User: The target is methionine--tRNA ligase: MTTKKPLSWAEFERVEMRVGTVVSAEPFPEARNPSYRLLFDFGELGQRKTSAQITDKYSPEELVGRQVVAVVNFPPKQIANMMSECLVLGGIEGKIITLLRPDGVVKNGTRVG
The starting antibody Fv, numbered sequentially along each chain, is: VH: EVQLQQSGAELVKPGASVKLSCTASGFSSTYPISHWVKQRPEQGLEWIGRIDLLNGETKYDPKFQGKATITADTSSNSAYLQLSSLTSEDTAVYYCSRGATYTTLQYWGQGTLVTVSA VL: DIQMTQSPSSLSASLGGKVTITCKASQDIQKFLAWYQHKPGKGPRLLIHYTSKLHPGIPSRFSGSGSGRDYSFSISNLEPEDIATYYCLQGFDGGTFGGGTKLEIK

Predicted structure:
Amino acid sequence: MTTKKPLSWAEFERVEMRVGTVVSAEPFPEARNPSYRLLFDFGELGQRKTSAQITDKYSPEELVGRQVVAVVNFPPKQIANMMSECLVLGGIEGKIITLLRPDGVVKNGTRVG
Amino acid sequence: EVQLQQSGAELVKPGASVKLSCTASGFSSTYPISHWVKQRPEQGLEWIGRIDLLNGETKYDPKFQGKATITADTSSNSAYLQLSSLTSEDTAVYYCSRGATYTTLQYWGQGTLVTVSA
Amino acid sequence: DIQMTQSPSSLSASLGGKVTITCKASQDIQKFLAWYQHKPGKGPRLLIHYTSKLHPGIPSRFSGSGSGRDYSFSISNLEPEDIATYYCLQGFDGGTFGGGTKLEIK
Repeated sequence: MTTKKPLSWAEFERVEMRVGTVVSAEPFPEARNPSYRLLFDFGELGQRKTSAQITDKYSPEELVGRQVVAVVNFPPKQIANMMSECLVLGGIEGKIITLLRPDGVVKNGTRVG
Repeated sequence: EVQLQQSGAELVKPGASVKLSCTASGFSSTYPISHWVKQRPEQGLEWIGRIDLLNGETKYDPKFQGKATITADTSSNSAYLQLSSLTSEDTAVYYCSRGATYTTLQYWGQGTLVTVSA
Repeated sequence: DIQMTQSPSSLSASLGGKVTITCKASQDIQKFLAWYQHKPGKGPRLLIHYTSKLHPGIPSRFSGSGSGRDYSFSISNLEPEDIATYYCLQGFDGGTFGGGTKLEIK
């Protein structure tokens, strides 16, 4: 049973999701919860920063070069001492977050629908 | 420590088939991509193909379509390379590798020598 | 199919020196380019991935750069253990190794 109101196609299309590649990942001690600062390459869309609470499953070394799915059309948001510019997507199982990835290598900036 | 152990050397006749194995130990589930690489004597490295252990999907270099078949057994954390219709061109060292991404070969086995001799 | 042209095929250099190796792809590979070291009797060793990112445990005297079709790899402060063959590998569409560069130190 879903817990939210029904969604229109137009509402879904307003969420702009793109594939990006992790360029860097480092500890983000200024954040309230254990987090990494991440930098993604979205190809022609440029690079975007964010933070993510993915420290339980991933080391920074595992993340570099990994492709991810992110929402790229939120307004920038201040998070601690960093301006967050996108939202990386993952499966949420309590505190464990498992990142989503494309099922093959795709061009950075590729639309997700 | 993460290690890849490959099966032993093979001496086989032309026209036969061989199946090589590569077993991972100490691996976390975050290294699910298994690759195979060929090196002929005095030659460079050639990528054969990969298998994604999470979904079973394979991708091959076109040169190895029909020659190589890559399979995996997730319960034993093993990948396999089968080479068919062997010729002298198949005499080589075959390496396995594992990575977290499709694009990077992070851990490597010791190599398996296959010798095809009449 | 993506072709990779690696240059030079062999190098000779002095201890403490610097060498540069290049790889050119037949099409844009979106920075999905890695560099490997291979010594006789051992499996290859990952040095650099995603063009410029050092793999953990690799000394900073190894470096990489590039974009699009053109990529470079350098070793500075050459040491005797750097005697090896070096390969680039594109990972954007399947995989393609460059032809390799055999490094000797005189």

Reply: All structures and binding outcomes here are computed predictions rather than measurements.

User: What do heavy-chain P32Y and light-chain P56K do?

Reply: Together they are expected to help, and this candidate becomes the parent sequence. In CDR-H1, Y32 hydrogen-bonds to target R66 and lies against R101, where proline had no stable contact. In CDR-L2, K56 keeps proline's contact with target E61 and adds a salt bridge. Either change could drive the gain.

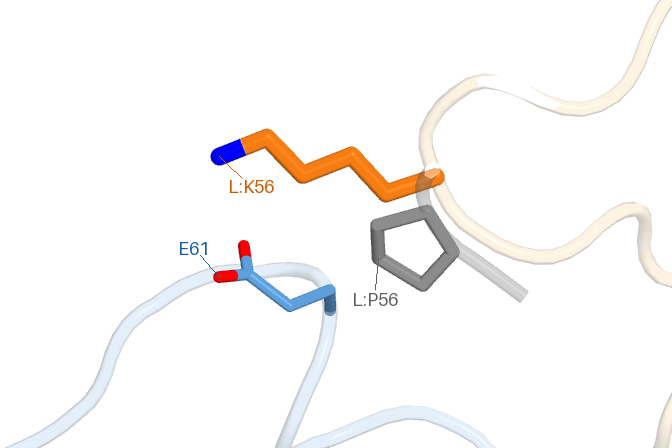
Light-chain P56K beside target E61, with the old side chain gray, the new one orange and target residues blue. Dashes in these pictures mark polar contacts in a single prediction; a bond that most other predictions lack is treated as absent in the text.

User: What about heavy-chain Y31P and N55S with light-chain G91D?

Reply: That is a large predicted loss, with no reliable placement on the target. Y31 rested against target E62, while N55 and G91 were peripheral. Proline may distort CDR-H1, but no change is isolated.

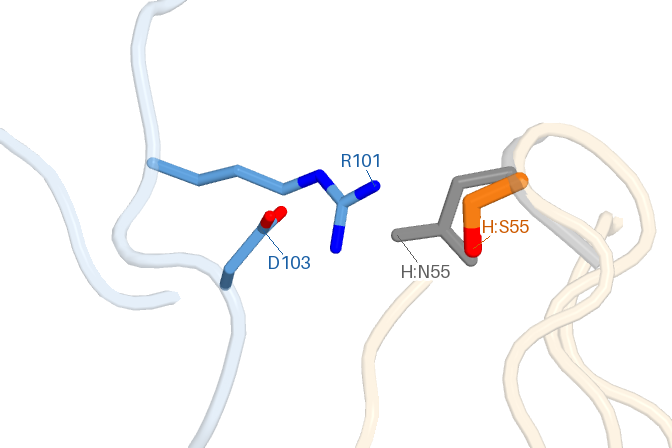
Heavy-chain N55S, overlaid on the parent's pose, near target R101 and D103.

User: And heavy-chain Y102G?

Reply: It scores far below the parent sequence. This CDR-H3 tyrosine hydrogen-bonds to target R101 and covers D103, G104 and V105, whereas glycine only grazes V105. The ring and its hydroxyl appear to anchor the antibody on that target loop.

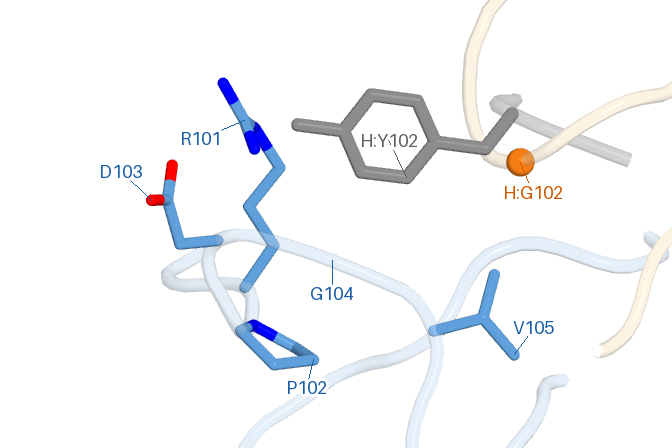
Heavy-chain Y102G with target residues R101 through V105.

User: How do heavy-chain Y31M, Y102S and T103H fare?

Reply: The candidate ranks lower. M31 still meets target E62, and H103 adds a hydrogen bond to the target's G65 backbone, but S102 gives up nearly all of tyrosine's contacts. The missing ring is a likely cause.

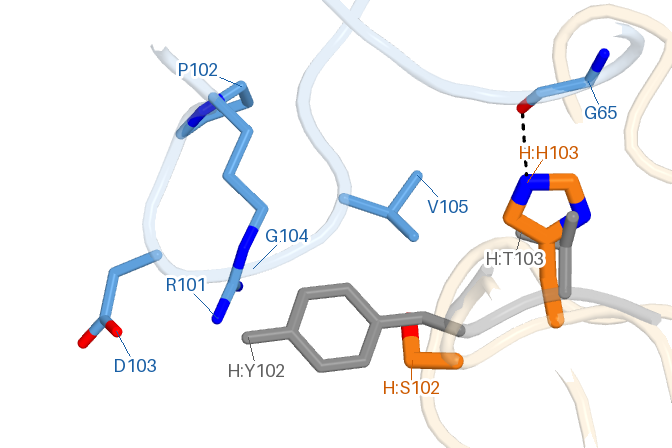
Heavy-chain Y102S and T103H with target G65 and R101 through V105.

User: What happens with heavy-chain D52E?

Reply: It is a poorer predicted binder. The CDR-H2 salt bridge to target R101 survives, but the longer side chain brings its negative charge near target D103, and heavy-chain Y102 loses contact with that aspartate. Repulsion plausibly explains the loss.

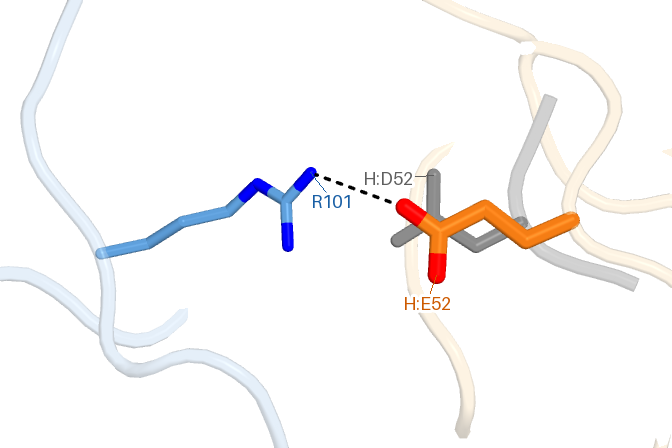
Heavy-chain D52E beside target R101.

User: And light-chain H49N?

Reply: This is a predicted gain, and the parent sequence takes it on. The framework histidine simply leaned on target V64. Asparagine keeps that contact and hydrogen-bonds to V64's backbone, suggesting that a compact amide fits better. Light-chain H55 also reaches target E61.

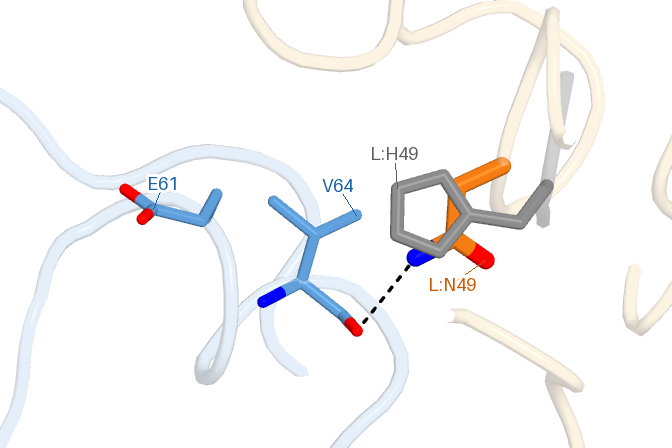
Light-chain H49N with target E61 and V64.

User: What of heavy-chain A100V and T103V with light-chain F92N?

Reply: They are expected to hurt badly. V100 still touches target E62 but loses alanine's backbone hydrogen bond to R66, and V103 makes no lasting contact. In CDR-L3, F92 lay against target V105 and K107, while asparagine only brushes V105. Any of these could contribute.

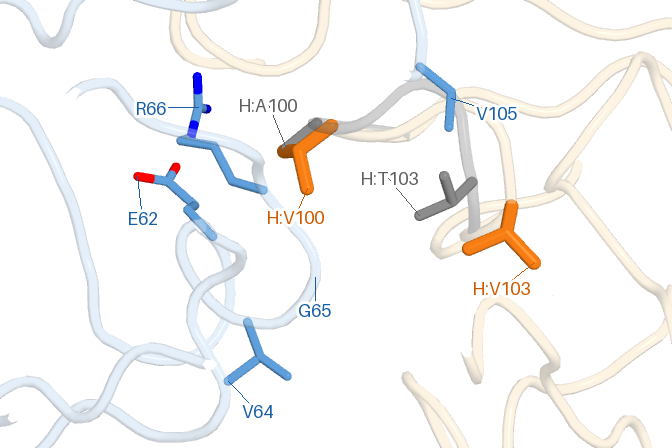
Heavy-chain A100V and T103V with target E62, V64, G65, R66 and V105.

User: How about heavy-chain S29Y with light-chain Y50Q and F92L?

Reply: This candidate ranks far lower, and its position on the target is uncertain. S29 was marginal, but Y50 covered target T21, V23 and G65 and hydrogen-bonded to D41 and N108. Removing both that ring and F92's probably costs considerable contact surface.

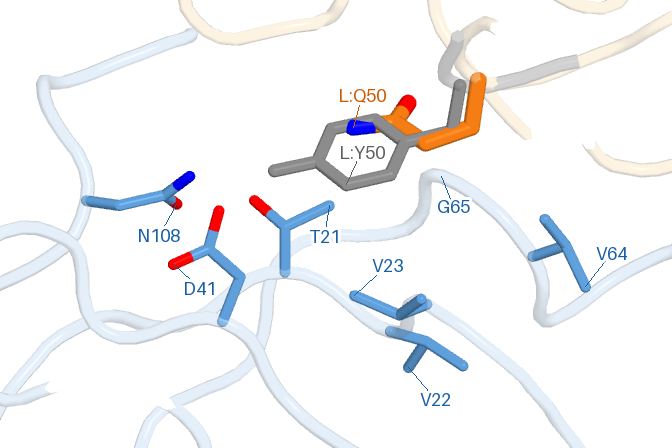
Light-chain Y50Q with target T21, V23, D41, G65 and N108.

User: What does heavy-chain Y32F do?

Reply: It scores about level with the parent sequence, which keeps tyrosine. Y32's hydrogen bond, now modelled to target R101, disappears, but the ring still lies against that arginine. The hydroxyl seems dispensable.

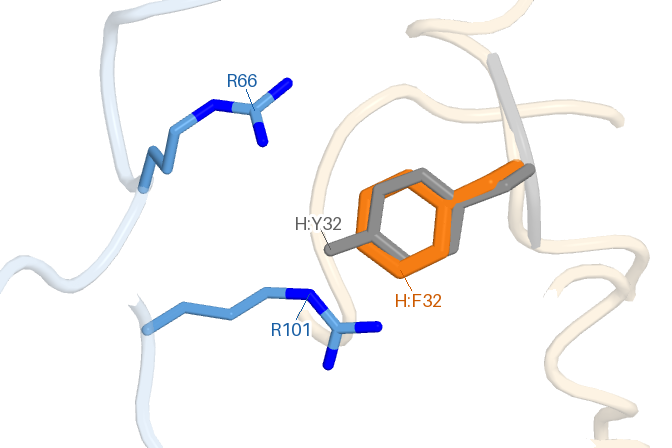
Heavy-chain Y32F with target R66 and R101.

User: And heavy-chain S28K and A100S with light-chain K53R?

Reply: This candidate scores above the parent sequence and replaces it. Where S28 only skimmed target E62, lysine forms a salt bridge with it and hydrogen-bonds to the K57 backbone. S100 stays small and adds a hydrogen bond to target E62's backbone. R53 keeps lysine's contact with target V64 and also lies against V23, bonding to its backbone. Their separate shares are unknown.

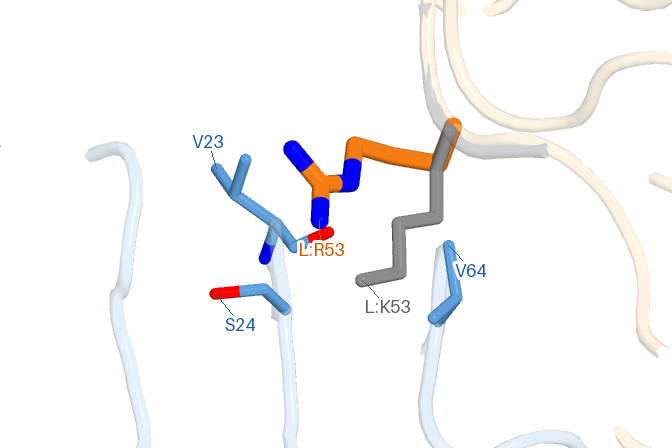
Light-chain K53R with target V23, S24 and V64.

User: What about light-chain K31I?

Reply: The result is a large predicted loss. This CDR-L1 lysine only grazes target D41 and Q47, and isoleucine has no stable contact. Light-chain Q30 also loses its bond to the target's N108 backbone, and F92 leaves K107. Positive charge near D41 may matter, though lysine's faint contacts hardly explain so large a drop.

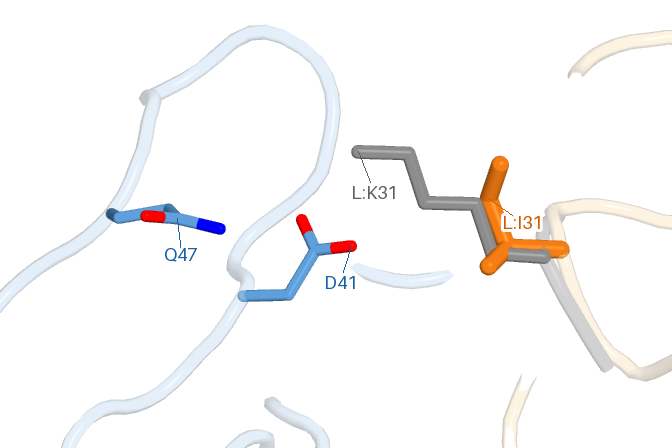
Light-chain K31I with target D41 and Q47.

User: How do heavy-chain Y31D and T103D fare?

Reply: They give a much poorer predicted binder, with no dependable binding position. Y31 sat against target E62, which could repel an aspartate, and T103 against the nonpolar target V105, an awkward neighbor for a charge.

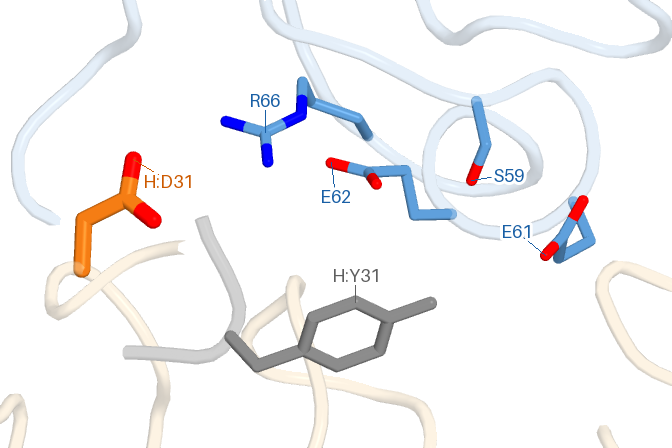
Heavy-chain Y31D, overlaid on the parent's pose, near target S59, E61, E62 and R66.

User: And heavy-chain T30N with S100Y?

Reply: The pair scores far below the parent sequence. T30 touched target K57 and Y58 and hydrogen-bonded to E62 and R66, and asparagine keeps none of this. Y100 touches target E62 without serine's hydrogen bonds, and heavy-chain K28 loses its salt bridge. Tyrosine's bulk may push CDR-H1 away.

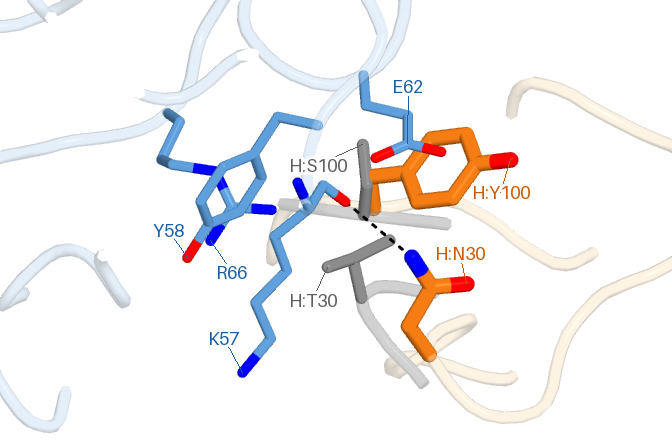
Heavy-chain T30N and S100Y with target K57, Y58, E62 and R66.

User: What comes of heavy-chain Y31F and T101I?

Reply: They are expected to hurt considerably. F31 preserves the contact with target E62, but I101 leaves threonine's place against target G65 and R66, and heavy-chain Y102 loses touch with target D103. That points tentatively to the larger isoleucine displacing CDR-H3.

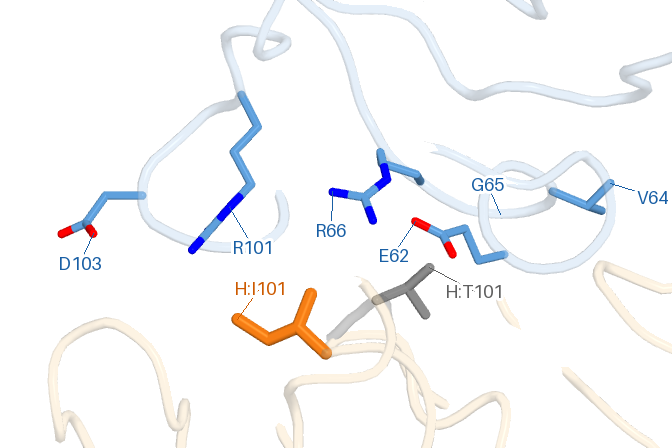
Heavy-chain T101I with target E62, G65, R66, R101 and D103.

User: What about heavy-chain T30V and Y32F with light-chain Y50F?

Reply: This candidate ranks far lower and cannot be placed with confidence. Each change removes a hydroxyl. Y32F alone made little difference earlier, so suspicion falls on T30's hydrogen bond to target E62 or Y50's to target D41 and N108.

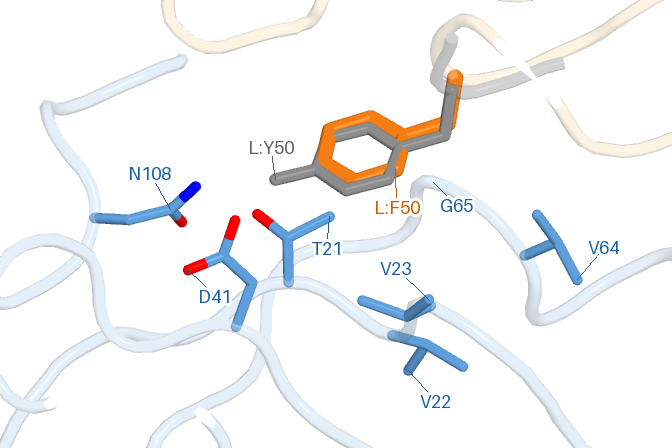
Light-chain Y50F with target T21, V23, D41, G65 and N108.

User: And heavy-chain K28Q, L54F and Y102R?

Reply: The predicted loss is large. Q28 gives up lysine's bonds to target K57 and E62, while F54, like leucine, scarcely reaches the target. R102 hydrogen-bonds to the target's D103 backbone but replaces tyrosine's bond to target R101 with a probably repulsive pairing of positive charges.

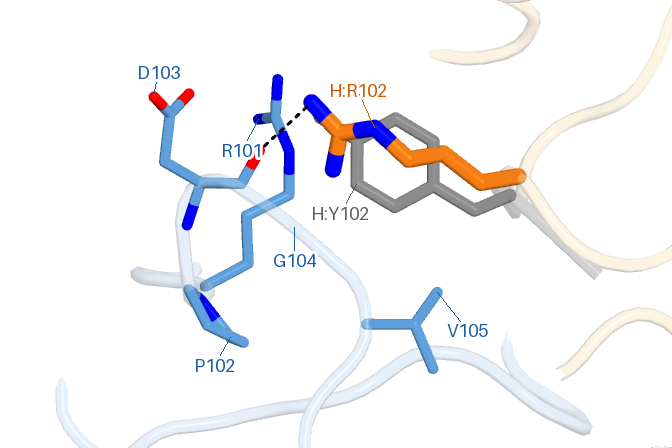
Heavy-chain Y102R with target residues R101 through V105.

User: How do heavy-chain Y102E and T103I fare with light-chain R53F?

Reply: They make a far poorer predicted binder. Despite its charge, E102 forms no salt bridge with target R101 and retains only the V105 contact, which I103 loses. F53 still lies against target V23 and V64 but cannot supply arginine's hydrogen bond. Losing Y102 is again a likely contributor.

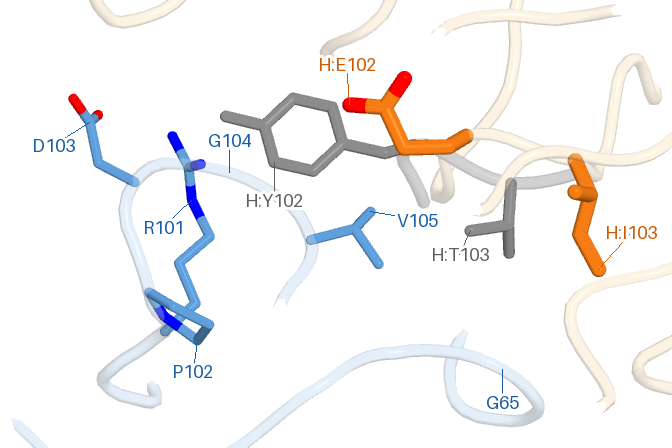
Heavy-chain Y102E and T103I with target G65 and R101 through V105.

User: Which design is best overall?

Reply: The parent sequence carrying heavy-chain S28K, P32Y and A100S and light-chain H49N, K53R and P56K ranks far above the start, with a confidently modelled interface: VH: EVQLQQSGAELVKPGASVKLSCTASGFKSTYYISHWVKQRPEQGLEWIGRIDLLNGETKYDPKFQGKATITADTSSNSAYLQLSSLTSEDTAVYYCSRGSTYTTLQYWGQGTLVTVSA VL: DIQMTQSPSSLSASLGGKVTITCKASQDIQKFLAWYQHKPGKGPRLLINYTSRLHKGIPSRFSGSGSGRDYSFSISNLEPEDIATYYCLQGFDGGTFGGGTKLEIK

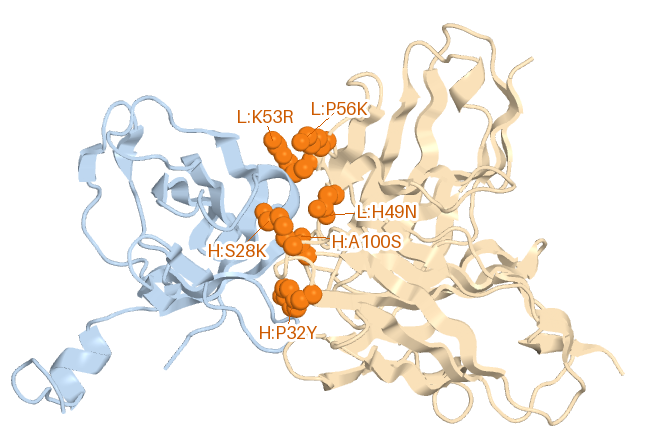
The final complex, with the target pale blue, the binder pale orange and side chains that differ from the start as orange spheres.

User: What does this target want from a binder?

Reply: The predictions favor aromatic rings around the target's R101 to N108 stretch: heavy-chain Y102, tyrosine or phenylalanine at heavy-chain 32, and light-chain F32, Y50 and F92. They favor lysines facing the acidic target helix, with heavy-chain K28 at E62 and light-chain K56 at E61, and keeping light-chain K31 near target D41. Heavy-chain D52 pairs with target R101.

Small polar side chains appear to suit heavy-chain T30, S100, T101 and T103, while light-chain N49 and R53 supply hydrogen bonds to the backbone of target V64 and V23. Many of these preferences come from combined changes and remain tentative.

The clearest things to avoid, by these predictions, are removing heavy-chain Y102's ring, replacing light-chain K31 with isoleucine and extending negative charge toward target D103. More tentatively, they disfavor bulk at heavy-chain 100 and 101 and stripping the hydroxyls from heavy-chain T30 and light-chain Y50.